Designing a minibinder against a probable nicotinate-nucleotide adenylyltransferase

The starting design was an 84-residue minibinder that laid two helices against a probable nicotinate-nucleotide adenylyltransferase from a Chloroflexota bacterium. All structures here were predicted, and the verdicts on binding were computed from them rather than measured.

Target sequence: MKRGILGGTFDPVHRAHVELAECAQEQLALDSVLWIPAGDPWRKKGRTIAPAEDRLAMVRLTVETKPTWSVSTSELERKSPTYSVDTLEELREQHEGDNFTLVLGQDALEDLPNWHEPKRLIQLTTLAVAVRGDKRQTNTELEALLPGLSKRVTWLDMPQLPFSATQVRTLASQGTPLVGFVPTAVEAYIRAHHLYGAS

Starting design: SEDDAELKFALIFLEHFQKEARKGDIKFSQYEKYLRKHRSDFKGLSPDDLDELIDLLKKGKDGDISLSDFDRKIRDMIRRVRRR

Structure prediction before any mutation:
């Protein structure tokens, strides 16, 4: 089984996450996409993130629209720190014979040499990456830092979309409707639970 | 208001297209596909303006418009949308 893995804080989940998952699944013929909300994201310290139960609920509302999408709570249940390599090792044990594809934005790919055990990580999974700039230049720079990486990367044919979690949080705090920025059910959840200062 | 939010959404996309065109790195085919799939998200544009935008993206894909002309037409559309 070809299984896509989409990790993130999802604070909140938004349309760029949805498009990334859809493009990866379509272009690589993935059988499924597993969405993995981060527990305590070490790179987000310095700001309050929405409670894990709310982030999980919003991801669940998003994935329920597609039968081939599902959610794992494994990182939410794990004590800090949470490392992607550990999550992938768990998934390999649970899903023997499956092929994993880690679905990333290009900024995440560029940071990947700084992740925990990046050499081990690229042995466990291939990568599907949304391009943002010149992918030839990026491949050269990253291959120098992490030999073998370029053989693991497939570049997705999708545009860079102008959506971000920060933008959504700002619009919500201003009472601005979120039409087009998040799935409709996620907007309703944000309002009902007064997330990000929404009314 | 919801009308103001729909306008803001459309303007964010239009300004994004200008930024990418000015860098020379706009993925016309992918944006055309995206707008056709998500027409209902662009209610802040009149139907005529949305059709024009999709046509501009198609022309960019086909090589039938220069990046500078694409940028200029997007700028003109932004001005029309902001005057509403």
């Amino acid at each position: 089984m070809k299984r896509g893995i989409l990790g993130g804080t999802f604070d909140p989940v938004h349309r760029a996450h949805v498009e990334l998952a859809e493009c990866a699944q379509e272009q690589l013929a993935l059988d499924s996409v597993l969405w993995i909300p981060a527990g305590d994201p070490w790179r987000k310290k310095g700001r309050t993130i929405a409670p894990a139960e709310d982030r999980l609920a919003m991801v669940r509302l998003t994935v329920e629209t597609k039968p081939t999408w599902s959610v794992s709570t494994s990182e939410l249940e794990r004590k800090s720190p949470t490392y992607s390599v550990d999550t992938l090792e768990e998934l390999r044990e649970q899903h023997e014979g499956d092929n994993f594809t880690l679905v990333l934005g290009q900024d995440a790919l560029e940071d990947l040499p700084n992740w925990h055990e990046p050499k081990r990580l690229i042995q466990l999974t291939t990568l599907a990456v949304a391009v943002r700039g010149d992918k030839r230049q990026t491949n050269t720079e990253l291959e120098a830092l992490l030999p073998g990486l370029s053989k693991r990367v497939t570049w997705l044919d999708m545009p860079q979309l102008p959506f971000s979690a920060t933008q959504v949080r700002t619009l919500a705090s201003q009472g601005t409707p979120l039409v087009g920025f998040v799935p409709t059910a996620v907007e309703a959840y944000i309002r009902a639970h007064h997330l990000y200062g929404a009314s | 208001s919801e009308d103001d939010a729909e306008l803001k959404f459309a303007l964010i996309f239009l300004e994004h297209f200008q930024k990418e065109a000015r860098k020379g790195d706009i993925k016309f085919s992918q944006y055309e596909k995206y707008l056709r799939k998500h027409r209902s998200d662009f209610k802040g544009l009149s139907p005529d303006d949305l059709d024009e935008l999709i046509d501009l993206l198609k022309k960019g894909k086909d090589g039938d418009i220069s990046l500078s002309d694409f940028d200029r037409k997007i700028r003109d559309m932004i001005r029309r949308v902001r005057r509403r």

The binder's first helix placed A5, F9, I12, F13 and H16 against two largely nonpolar target loops, one spanning Q160 to F163 and the other P177 to F181. On its second helix, Q30 and Y31 met target D157 to Q160, while K33, Y34, K37 and H38 faced a target helix bearing R15, E19, E22 and E26. Each candidate was made from, and compared with, the best design so far, called the parent sequence.

The first candidate, D25Q/K37N, was predicted to weaken binding. In a binder loop, Q25 settled against target D134, where the aspartate had only grazed G133. The short, neutral N37 lost the lysine's salt bridges to target E19 and E22. That loss was a plausible cost, although the two substitutions were not tested apart.

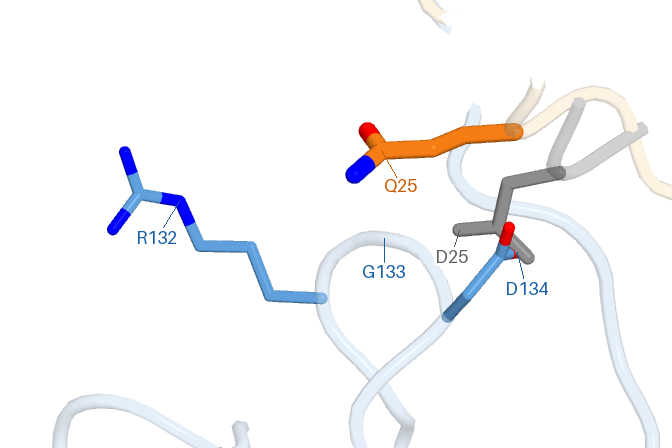
D25Q beside target R132, G133 and D134, with the old side chain in gray, the new one in orange and target residues in blue. Throughout, dashed lines are the polar contacts of just the one model drawn; the description keeps to bonds found in a majority of the models.

E2F/Q30K was expected to hurt. F2, near the binder's N-terminus, found no lasting partner. K30 still lay along target D157, M158 and P159 and exchanged the glutamine's hydrogen bond to D157 for a salt bridge. Adding a charge pair was therefore not enough to improve this candidate.

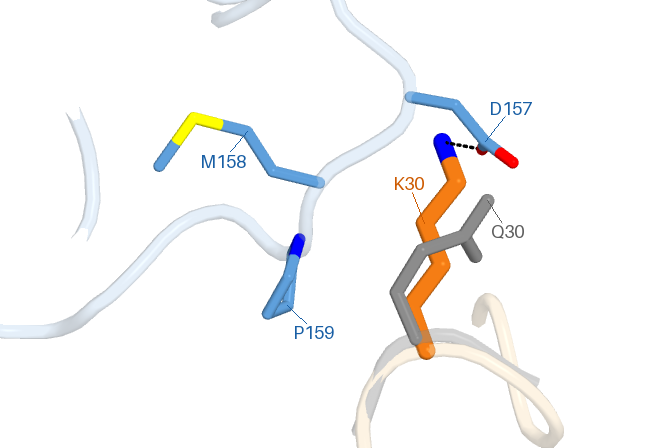
Q30K with target D157, M158 and P159.

With E20Q/Y31W, predicted binding was improved. Binder position 20 only brushed target Q160 before and after. Y31 had rested on target P159 and hydrogen-bonded to the Q160 backbone, whereas W31 gave up that bond and spread across P159, Q160 and L161. The broader indole ring probably covered this loop better, though a contribution from removing the charge at 20 could not be excluded. Both substitutions entered the parent sequence.

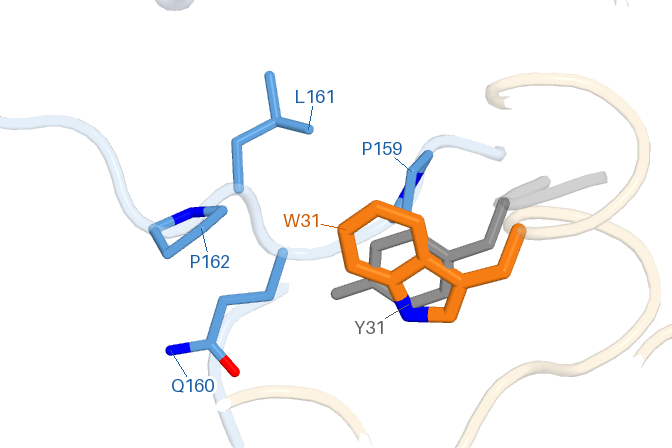
Y31W with target P159, Q160, L161 and P162.

Q30L was predicted to strengthen binding. Leucine kept the packing against target D157, M158 and P159 without the hydrogen bond to D157. Methionine and proline offer nonpolar surface, so a hydrophobic side chain was probably the better match. The gain came even though binder K33 and K37 lost salt bridges in this model. L30 was carried forward.

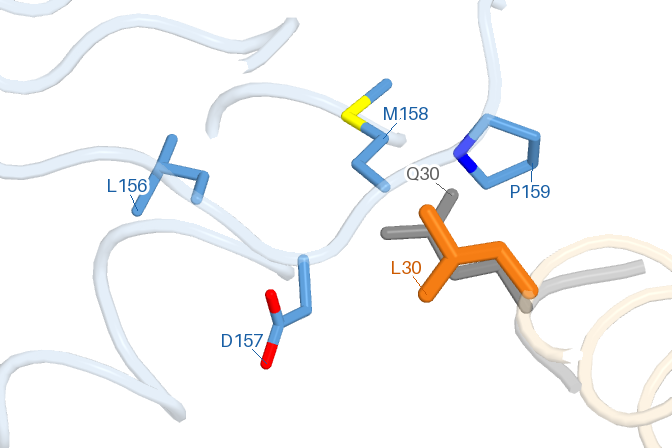
Q30L with target L156, D157, M158 and P159.

K43P was expected to help. The lysine, in the loop after the binder's second helix, had made no consistent contact, but proline sat against target V179 and G180. Its compact ring suited that nonpolar surface and may also have stiffened the loop. Elsewhere, binder K37 regained its salt bridges and K27 hydrogen-bonded to the backbone of target G133. P43 joined the parent sequence.

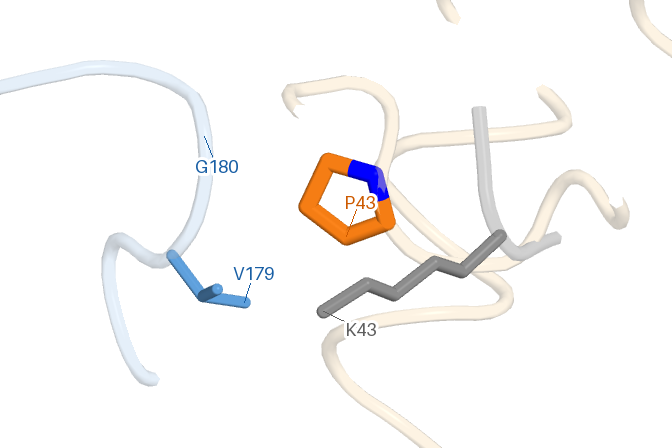
K43P with target V179 and G180.

Predicted binding was reduced by Y34W. Binder Y34 had hydrogen-bonded to target R15 while touching E19, P159 and L161. Tryptophan touched all four but made its hydrogen bond to E19, and binder K37 and D41 lost their links to E19 and R15, respectively. The larger ring may have disturbed this polar network, so the parent sequence kept tyrosine.

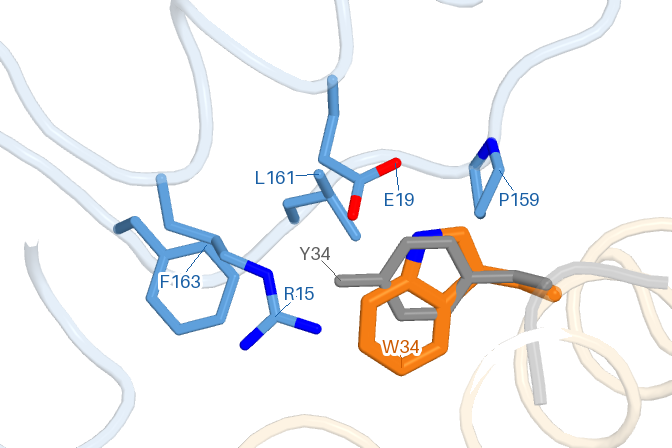
Y34W with target R15, E19, P159, L161 and F163.

K8S was predicted to weaken binding sharply. In the parent sequence, K8 on the first helix leaned on target L171, while serine made only glancing contact with T176. Lysine has a long hydrocarbon stem that can pack against a leucine, and the loss of that reach was a likely cause. Binder I12 picked up contact with L171 but evidently did not compensate.

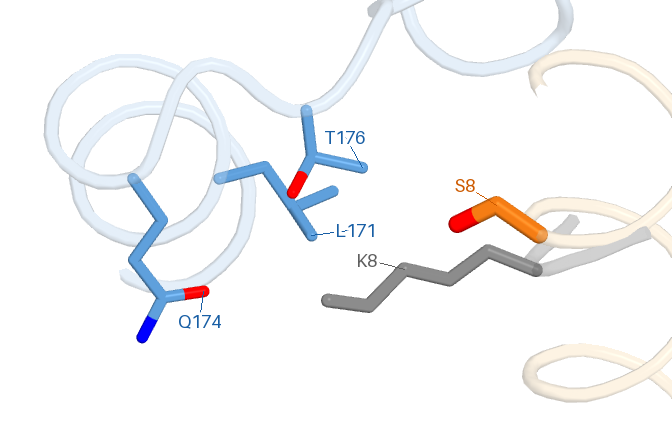
K8S with target L171, Q174 and T176.

D25E left predicted binding essentially unchanged. This binder loop residue skimmed target D134 as aspartate, and R132 and Q160 as glutamate, so it stayed peripheral either way. The hydrogen bond from binder K27 to target G133 disappeared at no evident cost, which made that bond a poor explanation for other outcomes. The substitution was not retained.

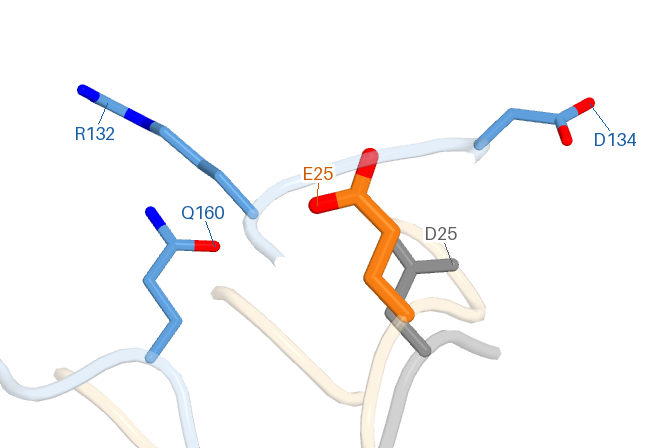
D25E with target R132, D134 and Q160.

The pair K8T/Q20T was expected to hurt binding. Binder T8 lost the contact with target L171 and just reached T176, while T20 gave up a marginal contact with Q160. The change at 8 resembled that seen with serine. Threonine also favors helices less than either original residue, so both substitutions could have contributed.

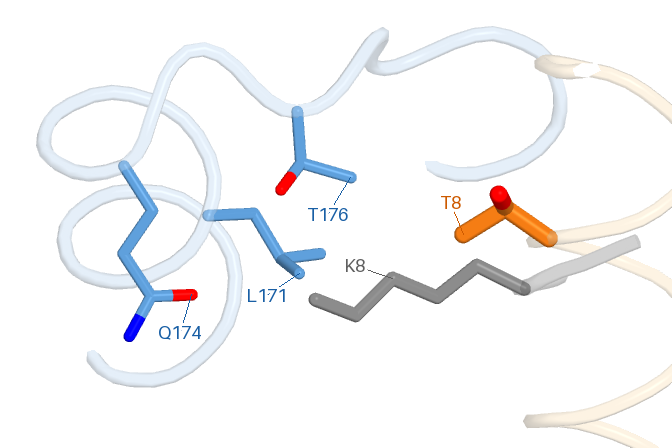
K8T with target L171, Q174 and T176.

For F9W/L30G, predicted binding was greatly reduced. Binder F9 had nestled among target F163, G180 and F181, but tryptophan retained only F181, suggesting a poor fit for the larger ring. Glycine at 30 lost nearly all of the leucine's packing on target D157 to P159 and may have loosened the helix. Both binder helices lost nonpolar contact, and new polar contacts elsewhere did not make up for it.

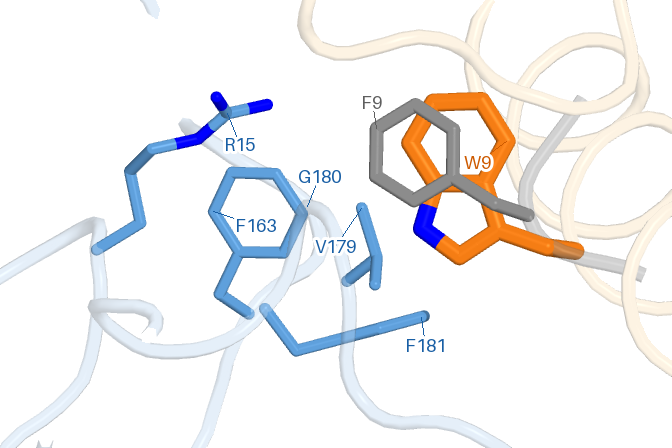
F9W with target R15, F163, V179, G180 and F181.

E2K made no appreciable difference to predicted binding. The glutamate had hardly reached target V179, and the lysine had no regular partner. Tolerance of a charge reversal suggested that this binder position lay outside the working interface. The parent sequence kept E2.

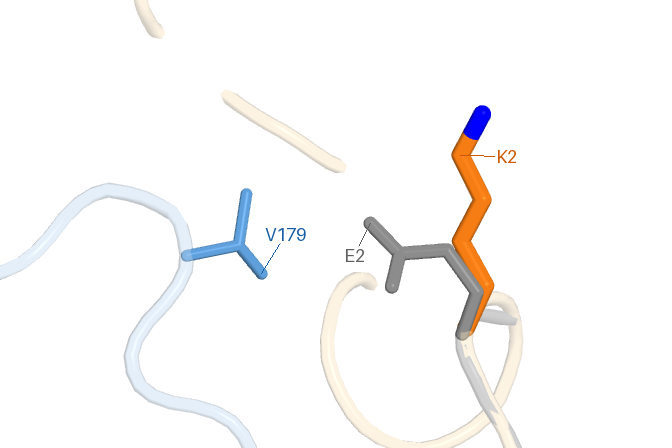
E2K with target V179.

W31Y/H38N was predicted to weaken binding substantially. Tyrosine at binder position 31 recovered its hydrogen bond to the target Q160 backbone but lost contact with L161. Asparagine at 38 scarcely reached target E19, which histidine had both packed against and hydrogen-bonded. The result fitted a preference for tryptophan at 31, but its share could not be separated from the loss of H38.

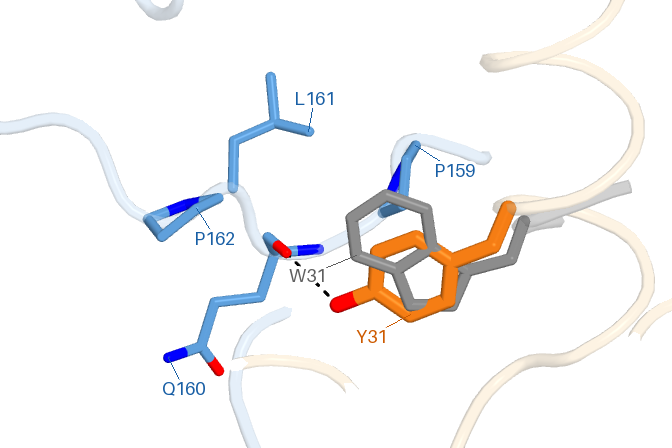
W31Y with target P159, Q160, L161 and P162.

With D41A, predicted binding was reduced. This binder loop residue hydrogen-bonded to target R15 through its backbone, and alanine preserved that bond, so the direct contacts did not explain the result. The aspartate may have supplied longer-range attraction to the arginine or helped shape the loop.

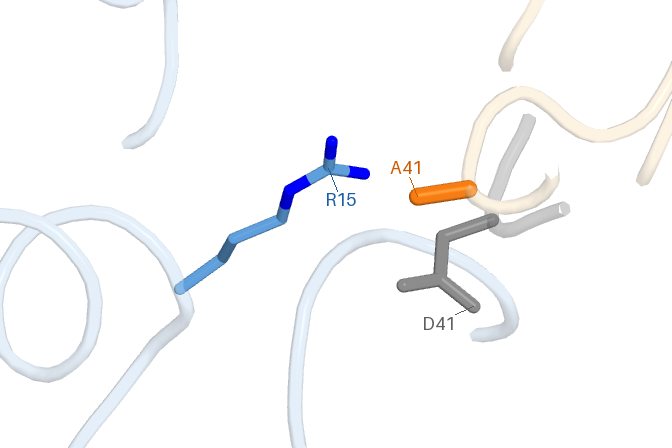
D41A with target R15.

L30A was expected to hurt considerably. Alanine still touched target M158 and P159 but no longer reached D157. Because alanine is well suited to helices, the likelier problem was lost bulk against the target. This substitution showed that shrinking binder position 30 was costly by itself, though it left the separate effect of F9W unresolved.

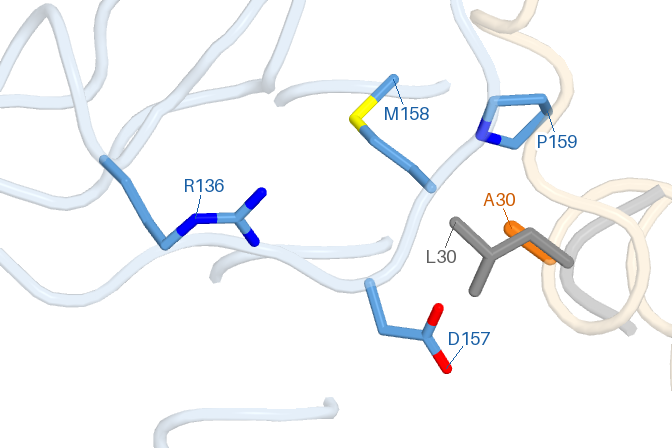
L30A with target R136, D157, M158 and P159.

S1A/E6L was predicted to weaken binding. Binder position 1 lost a faint contact with target P177, while L6 packed against V179, which the glutamate had only brushed. Farther away, binder K37 lost both salt bridges and D41 came close to the like-charged target E19. These shifts may have outweighed the new packing, but the local contacts gave no clear explanation.

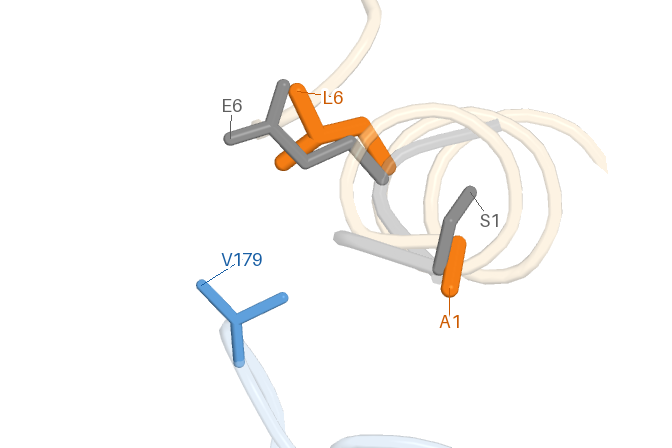
E6L and S1A with target V179.

K8T alone reduced predicted binding. Threonine packed on target T176 in place of the lysine's contact with L171, so Q20T was not needed to produce a loss. Both short side chains tried at binder position 8 missed L171, consistent with a need for length, although both also removed a positive charge and coincided with loss of the binder's K37 salt bridges.

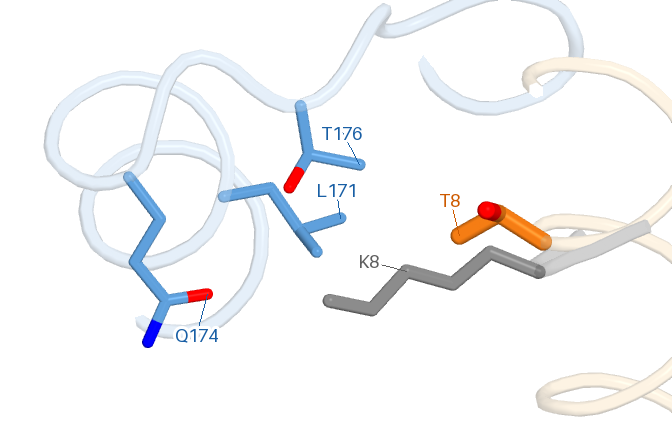
K8T with target L171, Q174 and T176.

The best design overall carried E20Q/Q30L/Y31W/K43P. Its interface was modelled with confidence, and its predicted binding was greatly improved over the start.

Final design: SEDDAELKFALIFLEHFQKQARKGDIKFSLWEKYLRKHRSDFPGLSPDDLDELIDLLKKGKDGDISLSDFDRKIRDMIRRVRRR

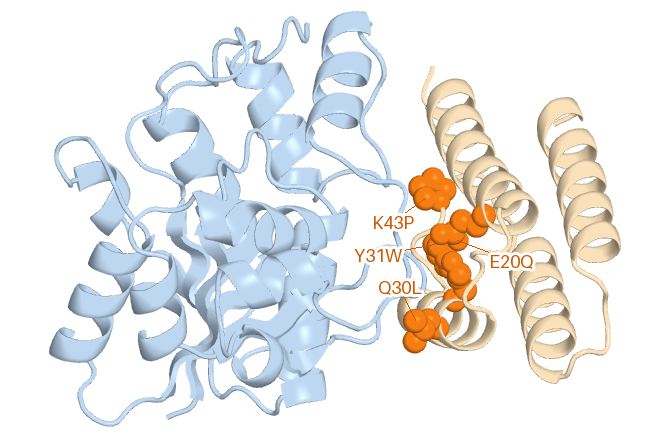
The final complex, with the target in pale blue, the binder in pale orange and side chains that differ from the start as orange spheres.

The predictions favored close nonpolar coverage of the target's loops. Over target D157 to L161, that meant a sizeable hydrophobic residue at binder position 30, with leucine the best tried, and probably tryptophan at 31. They also favored proline at 43 against target V179 and G180, and the long lysine at 8 against L171. Binder F9, I12, F13 and H16 completed the cover of the target surface around P162, F163 and F181, although none was tested alone.

Around target R15, E19 and E22, the predictions favored keeping the binder's polar set of Y34, K37, H38 and D41, with the most direct evidence for tyrosine at 34 and aspartate at 41. Binder positions 2 and 25 offered no gain with the residues tried. The changes to avoid were short side chains at 8 or 30, tryptophan at 34, alanine at 41 and, less certainly, a larger ring at 9 or asparagine at 37 or 38.